A histidine in a surface loop is the most distinctive residue of this site on the phosphocarrier protein HPr from Desulfovibrionales. Nearby, a short helix offers two leucines and an isoleucine to a partner, here a helical minibinder of 93 residues.

Target sequence: MDTQTNVSETQRQYLTRRVCVVNELGLHARPAARLAQEAQKFSSRILLKAGAQEVDAKSILDILTLAARNGCGLEIMASGEDAAQAVEHLARLFRTKFQEG

Starting binder sequence: SNEEIKNKIADFVAEKYAEKASDREDIKKVLADPEKKKQFIANLKDLSSILLDNVGNVPAVQKFIDQKDPEDAKVMRLMFKDGKELYDKYIKN

All structures and effects on binding described here come from computation, not experiment. Each step makes substitutions in the binder and is compared with the baseline, the best design up to that point.

## Step 1: Positions 46 and 75

D46→H/V75→Y replaces an aspartate that hydrogen-bonds to target H28 and rests on A29, and a valine that lies against target L61. The pair is predicted to weaken binding. No reliable complex is modelled; losing the carboxylate or crowding L61 could each be responsible.

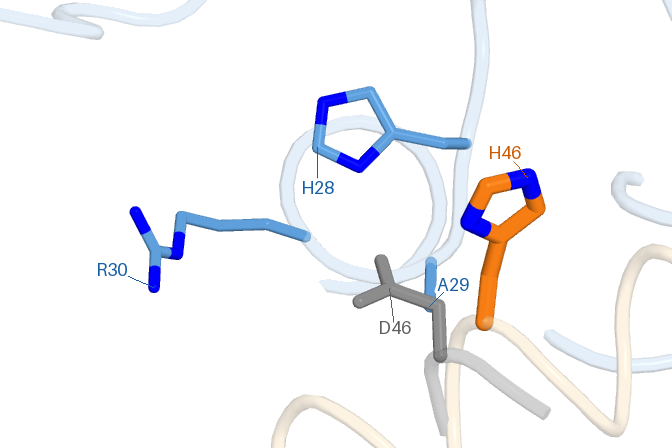
D46→H beside target H28, A29 and R30, with the old side chain gray, the new one orange and target residues blue. Here and below, any dashes link polar atoms that lie close in one sampled model; some don't hold up in repeat predictions, and the text doesn't count them.

## Step 2: Position 47

L47→Y enlarges a helix 3 leucine that only grazes target A29 and L61. The substitution is predicted to be deleterious. Its placement is uncertain, but a bulky, polar-tipped ring may fit this nonpolar spot poorly.

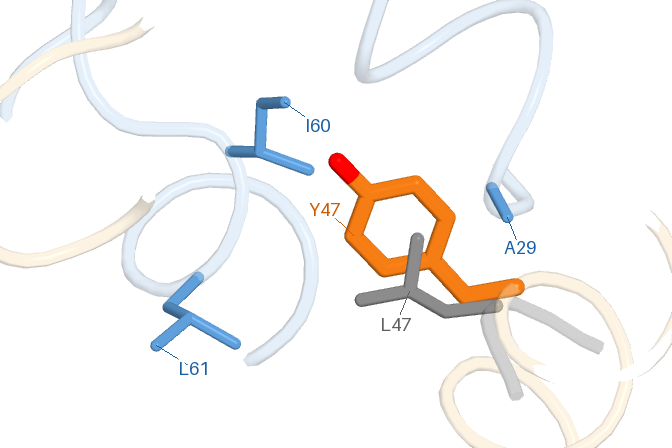
L47→Y with target A29, I60 and L61.

## Step 3: Positions 24, 47 and 69

R24→H/L47→F/D69→H alters the same leucine and two loop residues: R24, salt-bridged to target D62, and D69, which brushes target Q40 and K58. Binding is predicted to weaken. The new contacts are unresolved, although a short, mostly uncharged histidine is unlikely to preserve the salt bridge.

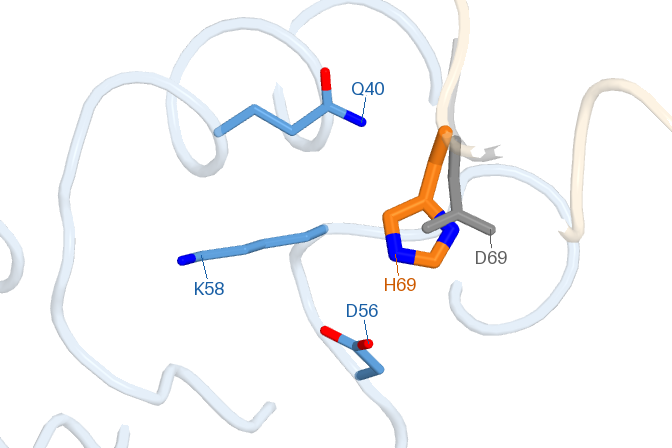
D69→H near target Q40, D56 and K58.

## Step 4: Positions 43 and 46

In helix 3, N43→F/D46→L replaces the asparagine lying on target L64 and the aspartate bonded to target H28. This combination is predicted to be deleterious, and yields no dependable binding geometry. Neither new side chain can hydrogen-bond, which may cost more than the added nonpolar surface returns.

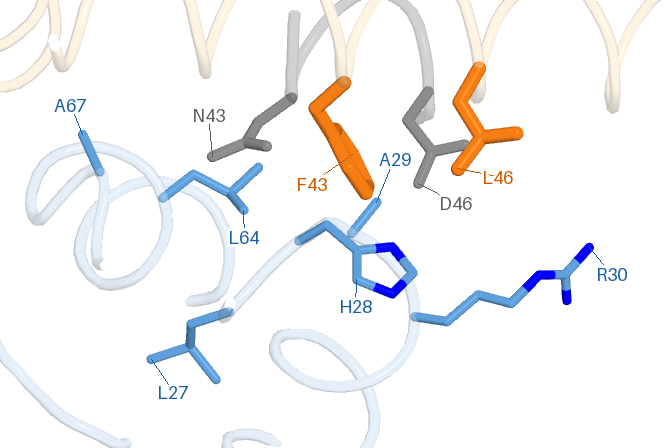
N43→F/D46→L laid onto the baseline pose, with target H28, A29 and L64.

## Step 5: Positions 35, 36 and 50

E35→Q/K36→L/I50→W spans helix 3. Binder E35 pairs with target R69, K36 hydrogen-bonds to target Q53 and touches A67, and I50 leans on target R30. The set is predicted to weaken binding. Without a trustworthy model, lost polar contacts cannot be separated from the bulk of tryptophan.

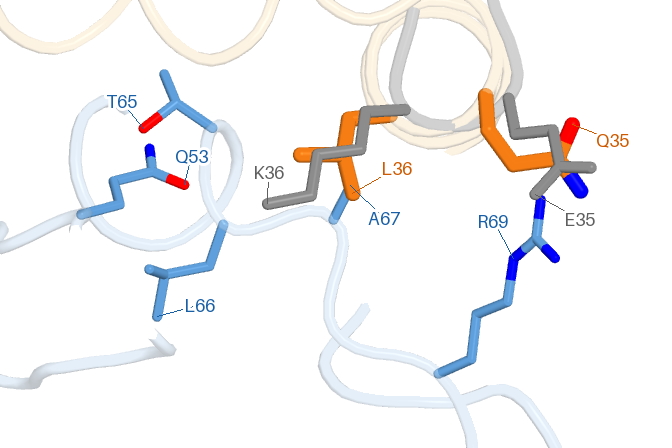
E35→Q/K36→L superimposed on the baseline pose, near target Q53, A67 and R69.

## Step 6: Position 30

V30→Y puts an aromatic ring where a helix 2 valine meets target T65. It is predicted to be deleterious, so the starting design remains the baseline. The variant cannot be placed with confidence, perhaps because tyrosine needs more room than this contact allows.

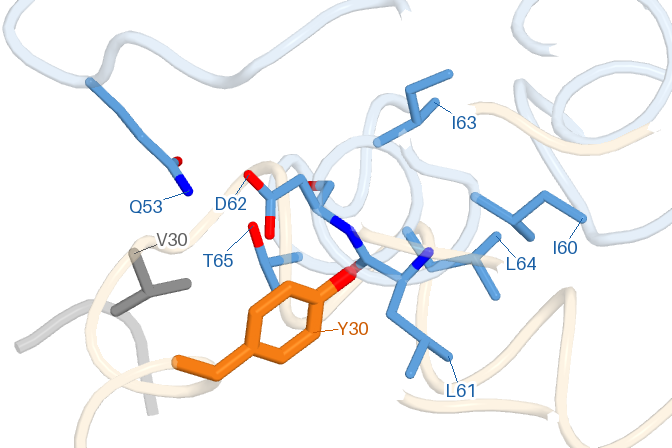
V30→Y overlaid on the baseline pose, with target Q53 and I60 through T65.

## Step 7: Position 50

I50→M exchanges the branched side chain against target R30 for a longer, unbranched one. It is predicted to strengthen binding greatly and enters the baseline. M50 covers both A29 and R30 of the target, while binder L47 settles onto target A29 and binder N43 hydrogen-bonds to the backbone of target L64. Flexible methionine probably follows this surface better than isoleucine, letting helix 3 sit more snugly.

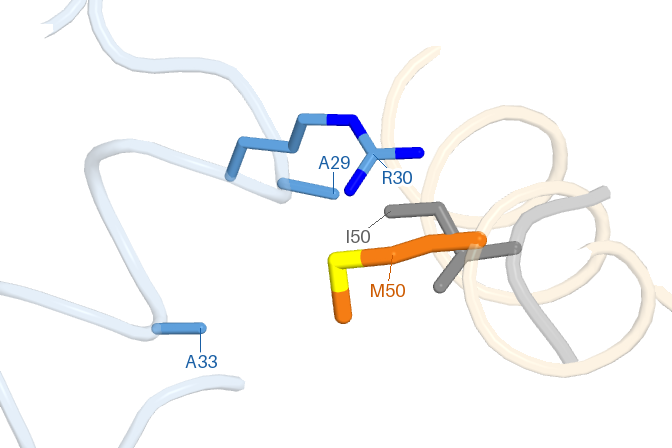
I50→M with target A29, R30 and A33.

## Step 8: Positions 24, 30 and 76

R24→D/V30→A/M76→V reverses the charge facing target D62, trims a valine now resting on target Q53, and shortens a methionine that skims target I60. Binding is predicted to weaken sharply. No clear arrangement emerges, but repulsion between binder D24 and target D62 is a plausible contributor.

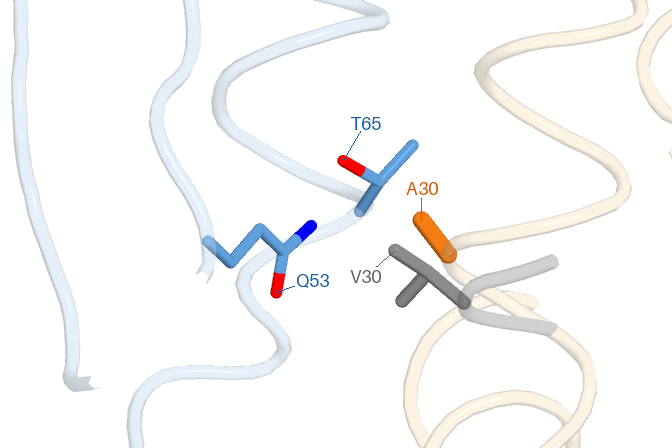
V30→A beside target Q53 and T65.

## Step 9: Positions 30, 47 and 68

V30→Y/L47→S/K68→H changes the valine on target Q53, the leucine on target A29, and a loop lysine in marginal contact with target Q37 and Q40. The set is predicted to be strongly deleterious. Its contacts are uncertain; tyrosine is already unfavorable alone in step 6, and serine may also forfeit nonpolar packing.

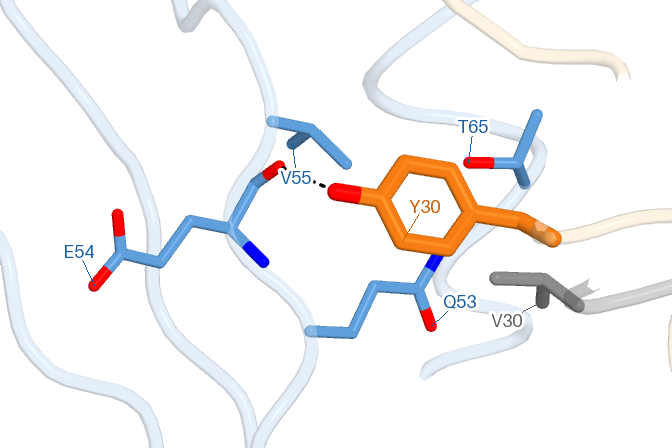
V30→Y among target Q53, E54, V55 and T65.

## Step 10: Positions 21 and 69

A21→I/D69→T involves two peripheral residues, a helix 1 alanine grazing target L61 and the loop aspartate by target Q40 and K58. The pair is predicted to be beneficial and is carried forward. I21 makes no persistent target contact, and T69 only brushes target Q40, K58 and S59. Binder Q39 gains a hydrogen bond to target R69, but contacts at the substituted positions do not explain the gain.

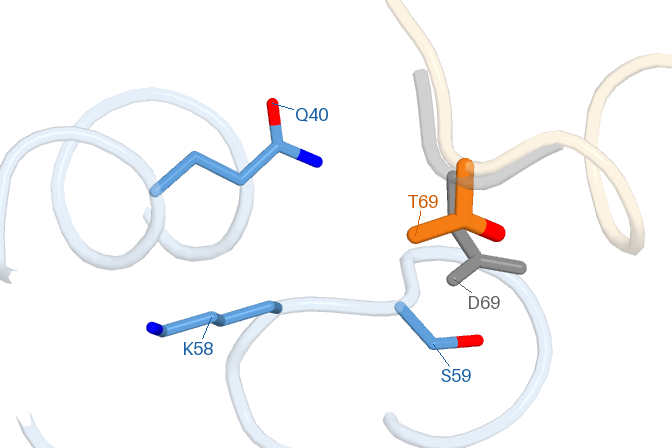
D69→T near target Q40, K58 and S59.

## Step 11: Position 27

I27→V removes one carbon from a helix 2 side chain touching target T65. The change is predicted to be neutral and is not kept. Valine still reaches T65, so the extra carbon seems dispensable, as does the bond from binder Q39 to target R69, which disappears.

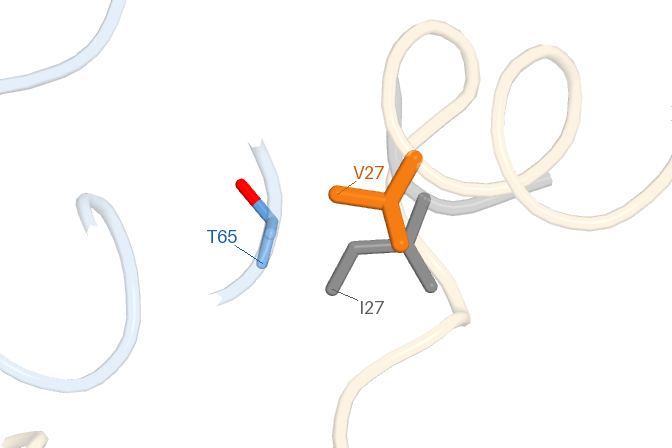
I27→V with target T65.

## Step 12: Positions 25, 26 and 39

E25→P/D26→A/Q39→A replaces two acidic helix 2 residues lacking stable target contacts, and the glutamine that lies on target A67 and bonds to R69. Together they are predicted to strengthen binding, and all three join the baseline.

A39 scarcely reaches target A67, but helix 2 engages more fully: the A26 backbone hydrogen-bonds to target Q53, and binder K29 to the backbone of target A52. Binder V30 also meets target T65, and R24 lies against target L61. Proline may stiffen the start of the helix, and less negative charge may ease its approach to target D62, though no substitution is isolated.

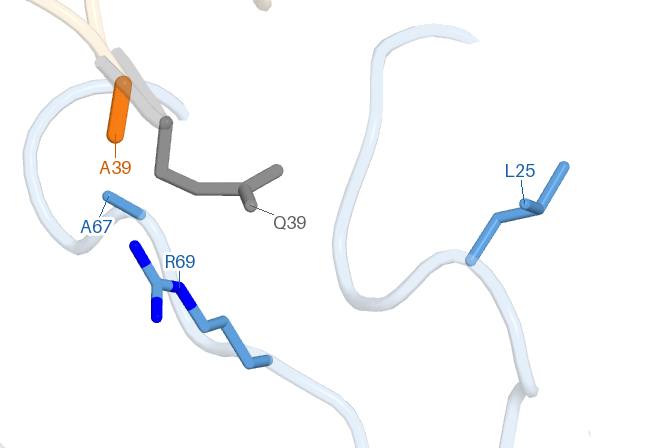
Q39→A beside target L25, A67 and R69.

## Step 13: Positions 40, 46 and 72

F40→Q/D46→G/D72→L replaces the ring covering target L64 and T65, along with two aspartates. D46 hydrogen-bonds to target H28 and the A29 backbone; D72, in helix 5, bonds to target S59 and the backbone of I60 and L61. The variant is predicted to be severely deleterious and has no reliably modelled complex. Glycine and leucine cannot reproduce those side-chain bonds, and glutamine probably covers L64 less well.

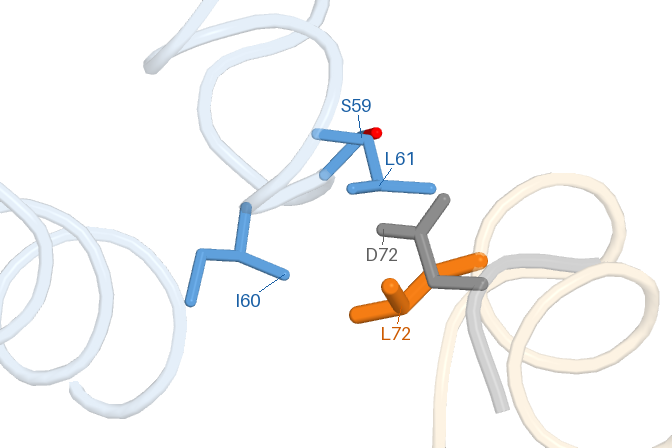
D72→L with target S59, I60 and L61.

## Step 14: Positions 26 and 72

A26→H/D72→E enlarges the alanine whose backbone bonds to target Q53 and lengthens the acid at target S59. Binding is predicted to weaken. H26 bonds to target D62 instead, while E72 retains its hydrogen bonds but no longer packs against target I60. Binder R24 and V75 leave target L61, and K29 releases target A52, suggesting a shifted fit that either substitution could cause.

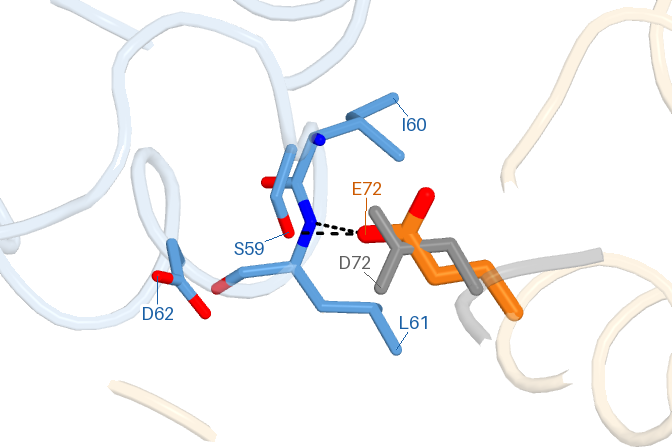
D72→E beside target S59, I60, L61 and D62.

## Step 15: Positions 40 and 72

F40→W/D72→E combines a larger ring over target L64 and T65 with the same longer acid at target S59. The pair is predicted to be deleterious. Binder W40 and I21 now reach target L61, but R24 and V75 lose it, and A26 loses its bond to target Q53. E72 again gives up packing on target I60, hinting that glutamate is too long, although it is never tested alone.

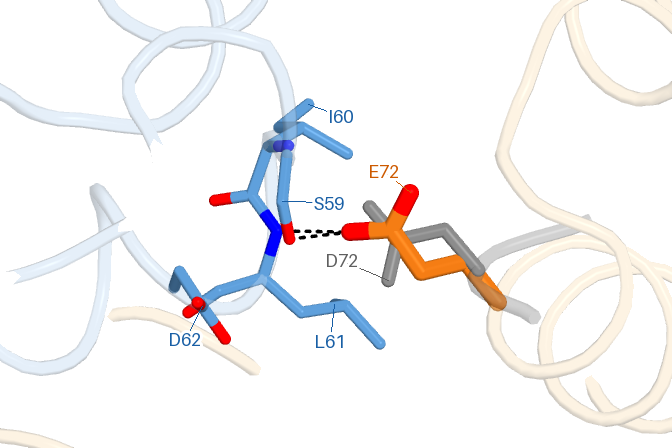
D72→E with target residues S59 through D62.

## Step 16: Position 30

V30→A shrinks the valine against target T65. This is predicted to be neutral, and the baseline keeps valine. Alanine still touches T65; binder A26 trades its bond to target Q53 for contact with D62, while binder K36 bonds to target Q53 and the L66 backbone. This tolerance suggests that the other substitutions drive the loss in step 8, though the baseline there differs.

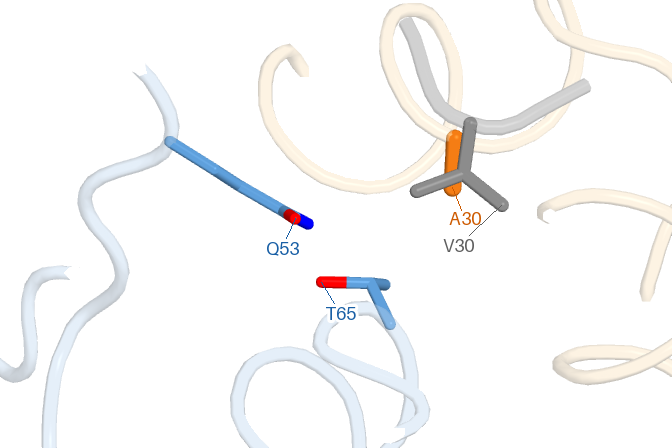
V30→A near target Q53 and T65.

## What the predictions favor

The best design is that of step 12. It carries A21→I/E25→P/D26→A/Q39→A/I50→M/D69→T and is predicted to bind far more strongly than the start.

Final binder sequence: SNEEIKNKIADFVAEKYAEKISDRPAIKKVLADPEKKKAFIANLKDLSSMLLDNVGNVPAVQKFIDQKTPEDAKVMRLMFKDGKELYDKYIKN

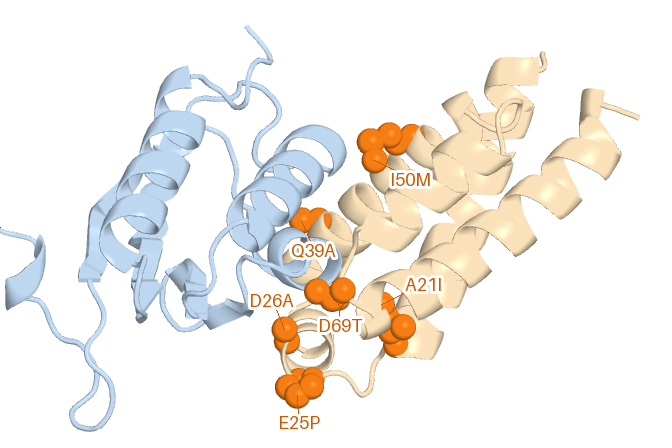
The final complex, with the target pale blue, the binder pale orange and side chains that differ from the start as orange spheres.

The predictions favor a nonpolar center flanked by short acidic side chains. Binder F40 covers target L64 and T65, L47 touches target A29 and L64, and V75 meets target L61. A flexible methionine at binder position 50, over target A29 and R30, is the only substitution predicted to be beneficial in a step of its own. Aspartate appears to suit position 46, facing target H28, and position 72, facing target S59 and the adjoining backbone, while arginine at 24 complements target D62. These polar preferences rest on combined substitutions, as does the apparent value of a less acidic helix 2.

The models disfavor tyrosine at binder positions 30 and 47, as well as combinations that remove the charges at 24, 46 or 72 or lengthen D72. They favor keeping leucine at 47 and a small nonpolar side chain, valine or alanine, at 30.